Client: The target is a DUF2188 domain-containing protein from an unclassified Dyella, possibly just one domain of it.

Target sequence: MLIIDIPFAPDRGAHWTIAIGRERRRSFASRQDAIQFAADEAERIQRIENRSVVINIEGADGLWRPFRTSLESIT

Starting nanobody: QVQLQESGGGLVQAGGSLRLSCAASGGDFNPSQMAWFRQAPGKAREFAAGINTIEGITDYEDSVKGRFTISRDNAKNTMYLQMNSLKPEDTAVYYCAARTRLGIRIVRTESDYDYWGKGTQVTVSS

Where is the site?

Consultant: It spans a target helix carrying R31, Q32, I35 and A39, strand residues I55, I57, P66 and F67, and a loop reaching L71. Numbering is sequential along each chain, not by an antibody scheme. The binder's L102 lies against target I35, A39, I55, I57 and F67, while its E55 forms a salt bridge with target R31. All structures and binding changes here come from computer prediction, not from experiment.

Client: What does N30D/S32G/L102R do?

Consultant: Predicted binding is reduced, and the model cannot place the binder reliably. Originally, binder N30 and S32 in CDR1 touch target F67, and L102 in CDR3 covers the hydrophobic patch. A charged arginine probably suits that patch poorly, though the substitutions are not separated. The starting design remains the current lead.

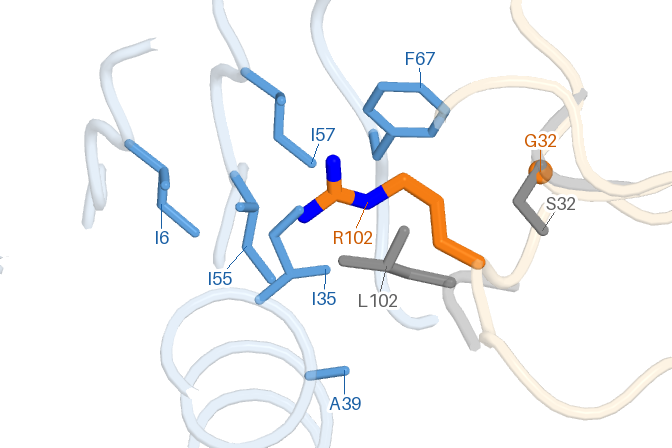
L102R and S32G laid onto the earlier pose near target I35, I57 and F67, with old side chains gray, new ones orange and target residues blue. In every panel, a dashed line is a polar contact in that particular model; some don't hold up in repeat predictions, and the text doesn't count them.

Client: And I54V/E55Q/I104A?

Consultant: Predicted binding is essentially unchanged, so the lead stays. In CDR2, valine keeps isoleucine's contacts with target I57 and F67, and glutamine trades the salt bridge for a hydrogen bond to target Q32's backbone. Alanine gives up the CDR3 contact with target I35. The pose also shifts, which complicates interpretation.

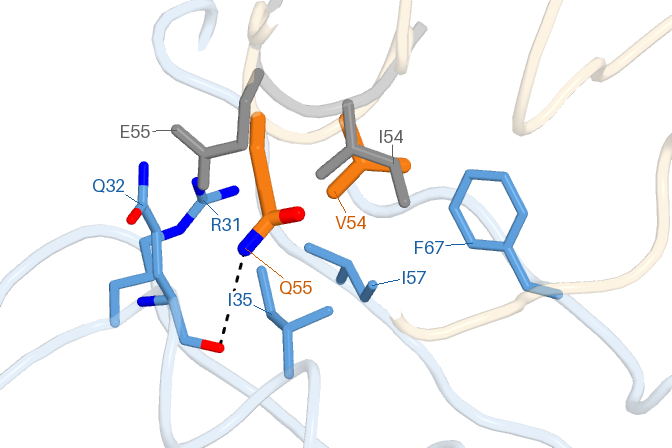
I54V and E55Q beside target R31, Q32, I35, I57 and F67.

Client: How about I54Y/E55N/R101N/Y115I?

Consultant: The modelled interface deteriorates, with no dependable pose. Binder R101 and Y115 only graze the target in the lead, whereas I54 and E55 make real contacts. Tyrosine may be too bulky against target I57 and F67, but that is an inference.

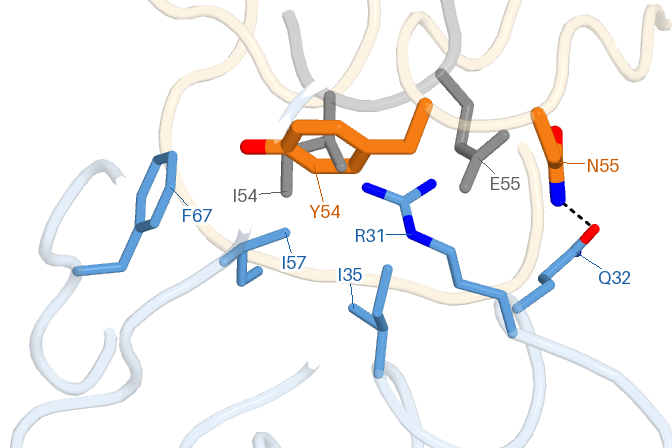
I54Y and E55N near target R31, Q32, I57 and F67.

Client: What happens with P31V/S32D/Y115L?

Consultant: Predicted binding holds about level, and the lead stays. Binder position 31 still skims target F67, aspartate rests on that ring as serine does, and position 115 loses a faint touch with target E72. Contacts gained and lost elsewhere bring no net benefit.

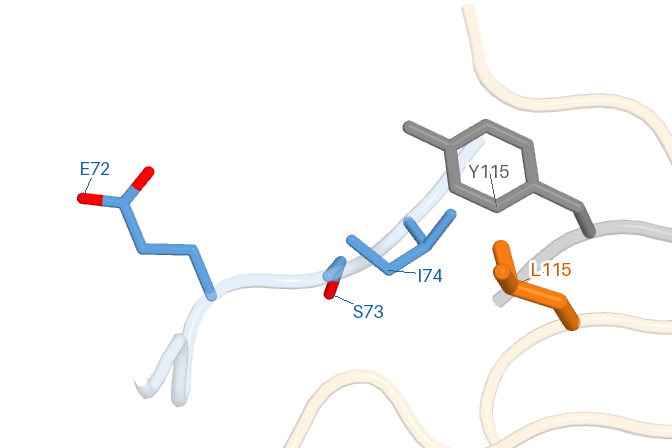
Y115L near target E72, S73 and I74.

Client: What about S32N/E55K/R101L/L102Y?

Consultant: Predicted binding is sharply reduced, and no pose is trustworthy. Lysine replaces the acidic partner of target R31 with a like charge, and tyrosine puts a larger, polar-tipped ring where leucine meets the hydrophobic patch. Either could hurt; the other two substitutions cannot be judged here.

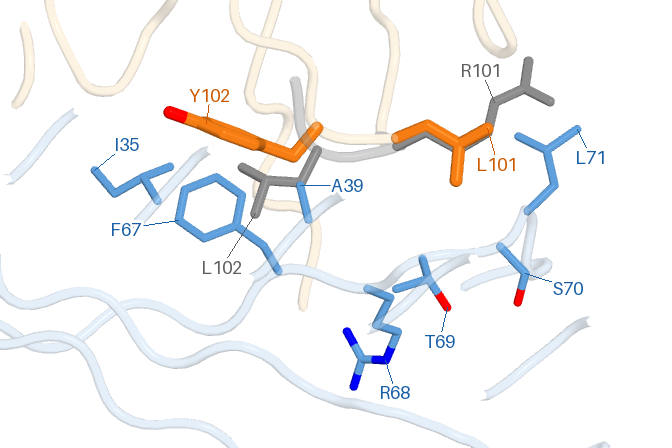
L102Y and R101L laid onto the earlier pose near target I35, A39, F67 and R68 to L71.

Client: And N30G/R101L?

Consultant: The modelled interface improves, making this the current lead. Where arginine hardly reaches the target loop, leucine lies along R68, T69, S70 and L71. It plausibly helps by offering a nonpolar surface and removing a positive charge near target R68. Glycine loses asparagine's contact with target F67 but hydrogen-bonds to P66, backbone to backbone. Binder F29 and T100 also gain contacts with target R68. The credit belongs to the pair.

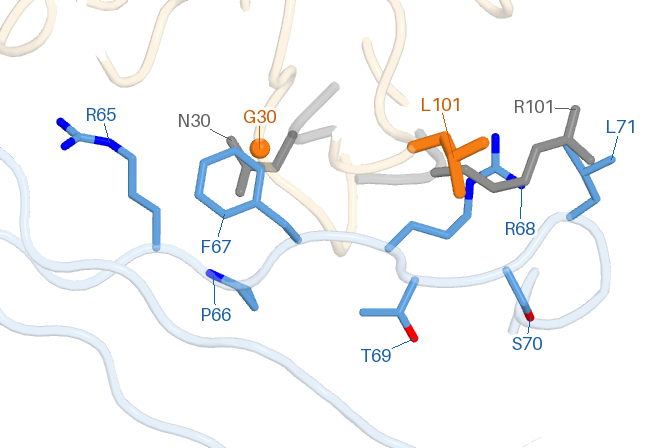
R101L and N30G along target R65 to L71.

Client: From that lead, what does D28I/I57R/I104L do?

Consultant: There is no appreciable change in predicted binding, so none is kept. Binder position 28 stays peripheral, and the new arginine finds no stable partner. Leucine adds target Q32 to isoleucine's contact with I35, while binder E55 loses its salt bridge.

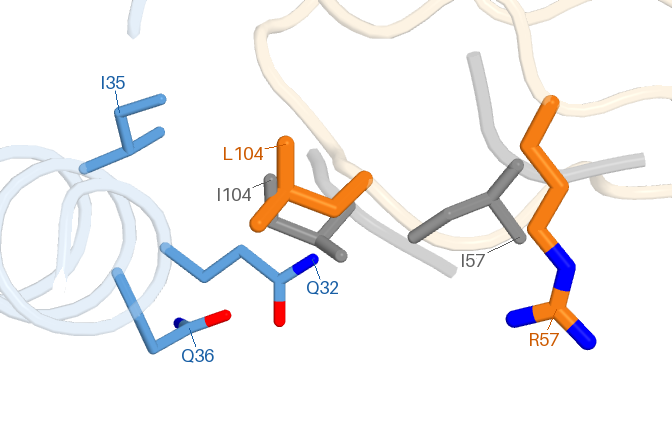
I104L and I57R near target Q32, I35 and Q36.

Client: How does F29L/G30A/L101M/I104L fare?

Consultant: Predicted binding is reduced. Binder position 29 leaves target P66 and F67, keeping R68 and reaching I74. Methionine touches only T69 of the target loop that L101 covers, and binder T100 and D114 lose their polar links to target R68. Alanine preserves the backbone bond and L104 adds a contact, so the weaker hold on the loop is a likely cause.

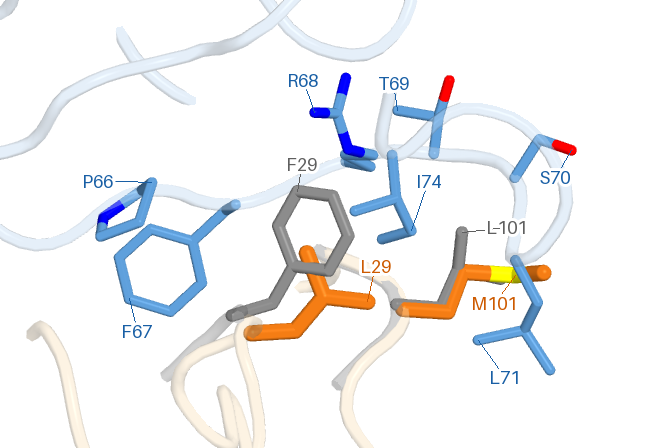
F29L and L101M beside target P66 to L71 and I74.

Client: What about just D28I/I104L?

Consultant: Predicted binding stays much the same, as does the lead. Binder I28 only brushes target P66, and L104 again touches target Q32 as well as I35. An extra contact need not bring a gain.

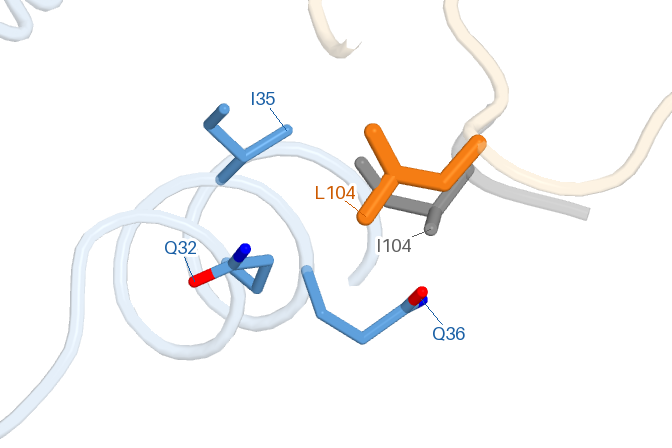
I104L against target Q32, I35 and Q36.

Client: And T100S/L101E/D114E?

Consultant: The modelled interface deteriorates. Serine keeps one hydrogen bond to target R68 but loses threonine's backbone pairing, while E114 preserves the salt bridge to that residue. Glutamate at binder 101 touches only target T69, suggesting that a charged side chain cannot replace leucine's broad packing.

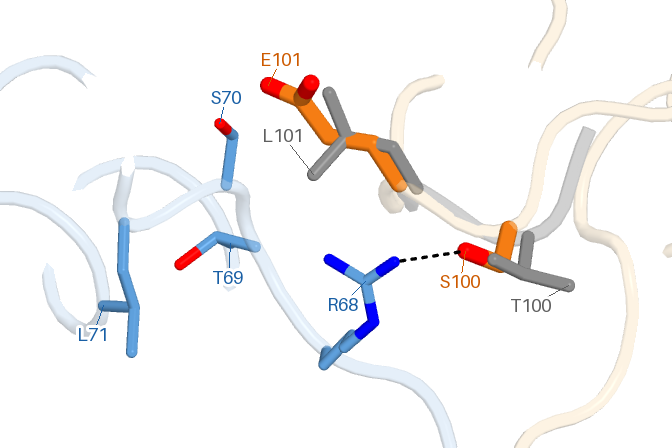
L101E and T100S beside target R68 to L71.

Client: What does F29L/I104L give?

Consultant: Predicted binding is greatly reduced, and the binder's placement becomes uncertain. Since I104L is tolerated alongside D28I, suspicion falls on losing the binder's F29 ring, which lies against target P66, F67 and R68 in this lead.

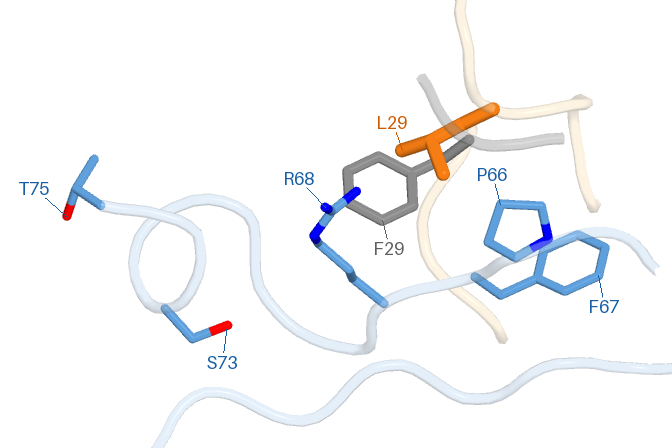
F29L near target P66, F67 and R68.

Client: How about D28R/P31G/S32H/D114E?

Consultant: The modelled interface deteriorates badly, leaving no credible pose. D114E can keep the salt bridge to target R68, as seen earlier, so CDR1 is the likelier problem. Replacing proline with glycine may loosen that loop, and histidine may crowd target F67.

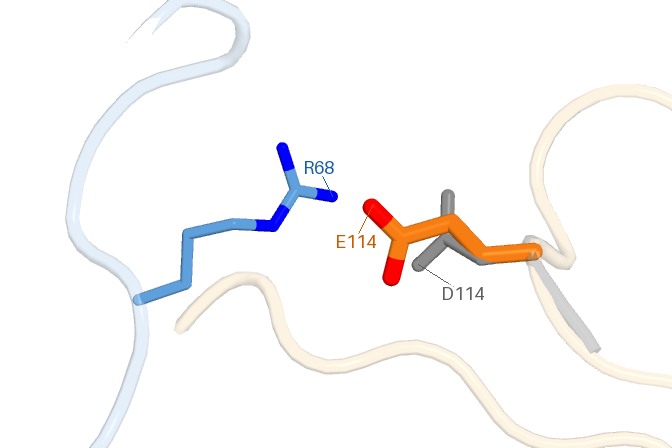
D114E laid onto the earlier pose beside target R68.

Client: And T53R/T100D/L102N/D114A?

Consultant: Again predicted binding is heavily reduced, without a reliable pose. Binder T53 scarcely meets the target, but T100 and D114 both hold target R68 in the lead. Asparagine also puts a polar amide where L102 covers the hydrophobic patch, so several useful interactions are probably disturbed together.

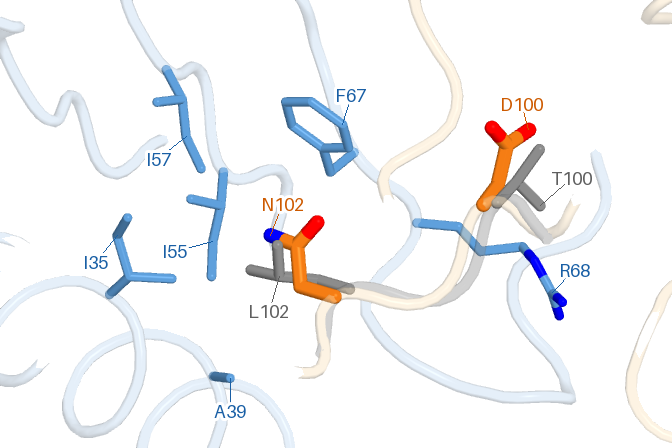
L102N and T100D laid onto the earlier pose near target I35, A39, I55, I57, F67 and R68.

Client: What happens with E55L/I57R/G103R/I104L?

Consultant: Predicted binding is improved, and this becomes the current lead. Binder L55 gives up the salt bridge but still rests on target Q32, to which binder R57 now hydrogen-bonds. L104 adds target Q36 to its I35 contact, and R103 comes just within reach of target E43. I57R and I104L bring no gain in the earlier design containing both, so E55L, G103R or the combination may be responsible.

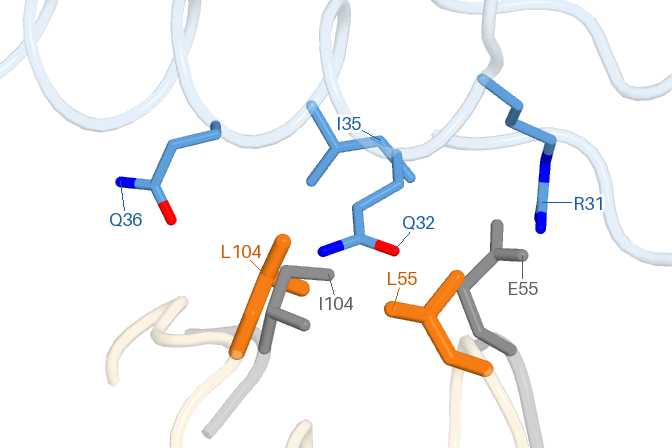
I104L and E55L beside target R31, Q32, I35 and Q36.

Client: On that background, what about L55D/T100S/L101W/I106V?

Consultant: The modelled interface deteriorates markedly. Aspartate swaps packing on target Q32 for a hydrogen bond, serine loses the hydrogen bond to target R68, and binder position 106 stays out of contact. Tryptophan touches more of the target than leucine, adding R68 and I74, yet that does not rescue the design. The contacts do not fully explain so large a loss.

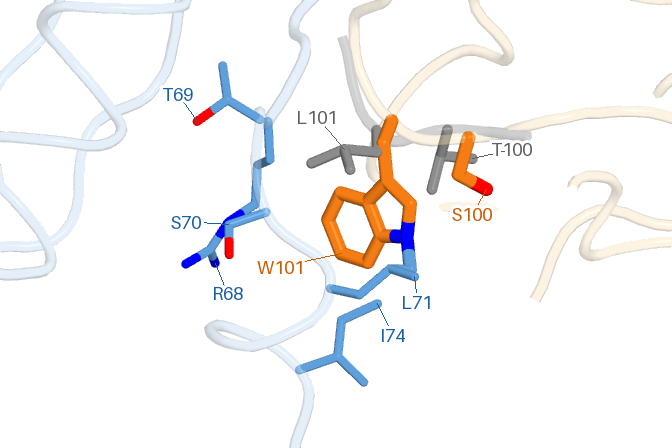
L101W and T100S beside target R68 to L71 and I74.

Client: And F29L/P31I/G56D?

Consultant: The modelled interface improves, giving a new current lead. Binder L29 keeps target P66 and R68 but loses phenylalanine's contacts with V54 and F67. Binder I31, like proline, only grazes target F67, and D56 has no lasting contact. Two hydrogen bonds disappear elsewhere, so the contacts do not explain the gain. F29L also appears in two poorer designs, suggesting that its effect depends on the surrounding sequence.

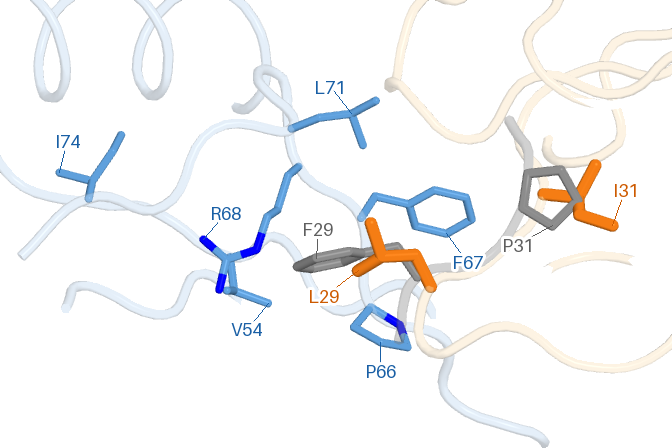
F29L and P31I near target V54, P66, F67 and R68.

Client: What does D28N/G30F/L55V/L104F do to it?

Consultant: Predicted binding is strongly reduced. Binder F30 touches target P66 but loses glycine's backbone bond, and neighbouring L29 loses its packing. F104 leaves target I35 for Q32, keeping Q36, while V55 picks up I35 and N28 makes no contact. The bulky rings may disrupt the fit, despite a new salt bridge from binder R103 to target E43.

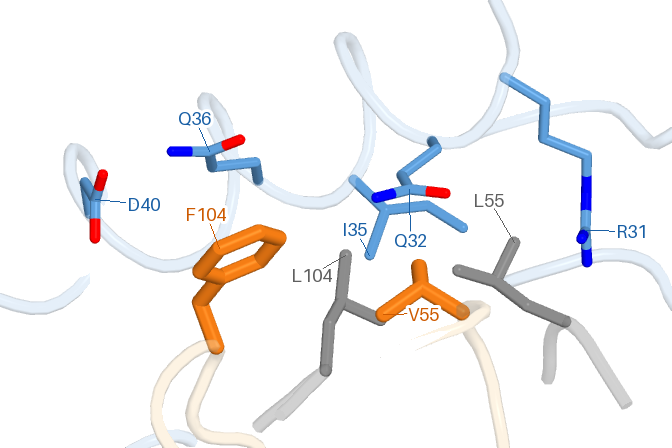
L104F and L55V near target R31, Q32, I35 and Q36.

Client: How about I54P/L104V/D114N?

Consultant: Predicted binding is effectively unchanged, so the lead stays. Proline keeps isoleucine's backbone bond to target R31 and its packing on target I57 and F67. Valine retains target I35 and Q36 and adds Q32. Neither residue at binder 114 contacts the target steadily.

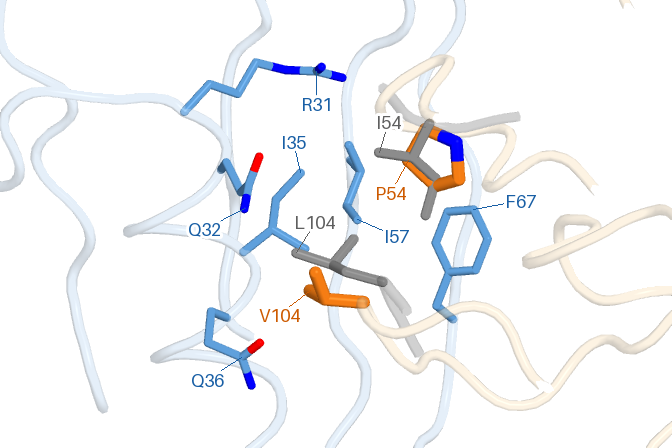
I54P and L104V beside target R31, Q32, I35, Q36, I57 and F67.

Client: Which design comes out best overall?

Consultant: The one combining N30G/R101L, E55L/I57R/G103R/I104L and F29L/P31I/G56D. Its predicted binding is greatly improved over the start, and its interface is modelled with confidence.

Its sequence: QVQLQESGGGLVQAGGSLRLSCAASGGDLGISQMAWFRQAPGKAREFAAGINTILDRTDYEDSVKGRFTISRDNAKNTMYLQMNSLKPEDTAVYYCAARTLLRLRIVRTESDYDYWGKGTQVTVSS

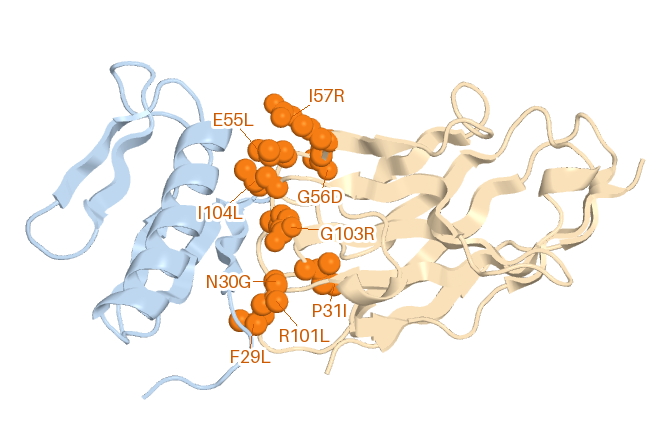
The whole final complex, with the target pale blue, the binder pale orange and side chains that differ from the start as orange spheres.

Client: So what does this target want from a binder?

Consultant: The predictions favor a mostly aliphatic surface supported by backbone hydrogen bonds. Binder L102 covers target I35, A39, I55, I57 and F67 and pairs with R68's backbone, while binder L101 lies along target R68 to L71. Binder positions 54 and 104 suit moderately sized nonpolar side chains, the first against target I57 and F67, the second against I35 and Q36.

In CDR1, they favor glycine at 30, bonded to target P66's backbone, with a small residue at 32 against F67 and a hydrophobic one at 29 whose best size depends on context. Binder L55 and R57 suit target Q32, and the salt bridge to target R31 appears dispensable.

The predictions argue against charged or polar replacements at binder 101 and 102, and against aromatic rings at 30, 54, 101, 102 and 104. Each of those appears only alongside other substitutions, so these are cautions rather than isolated effects.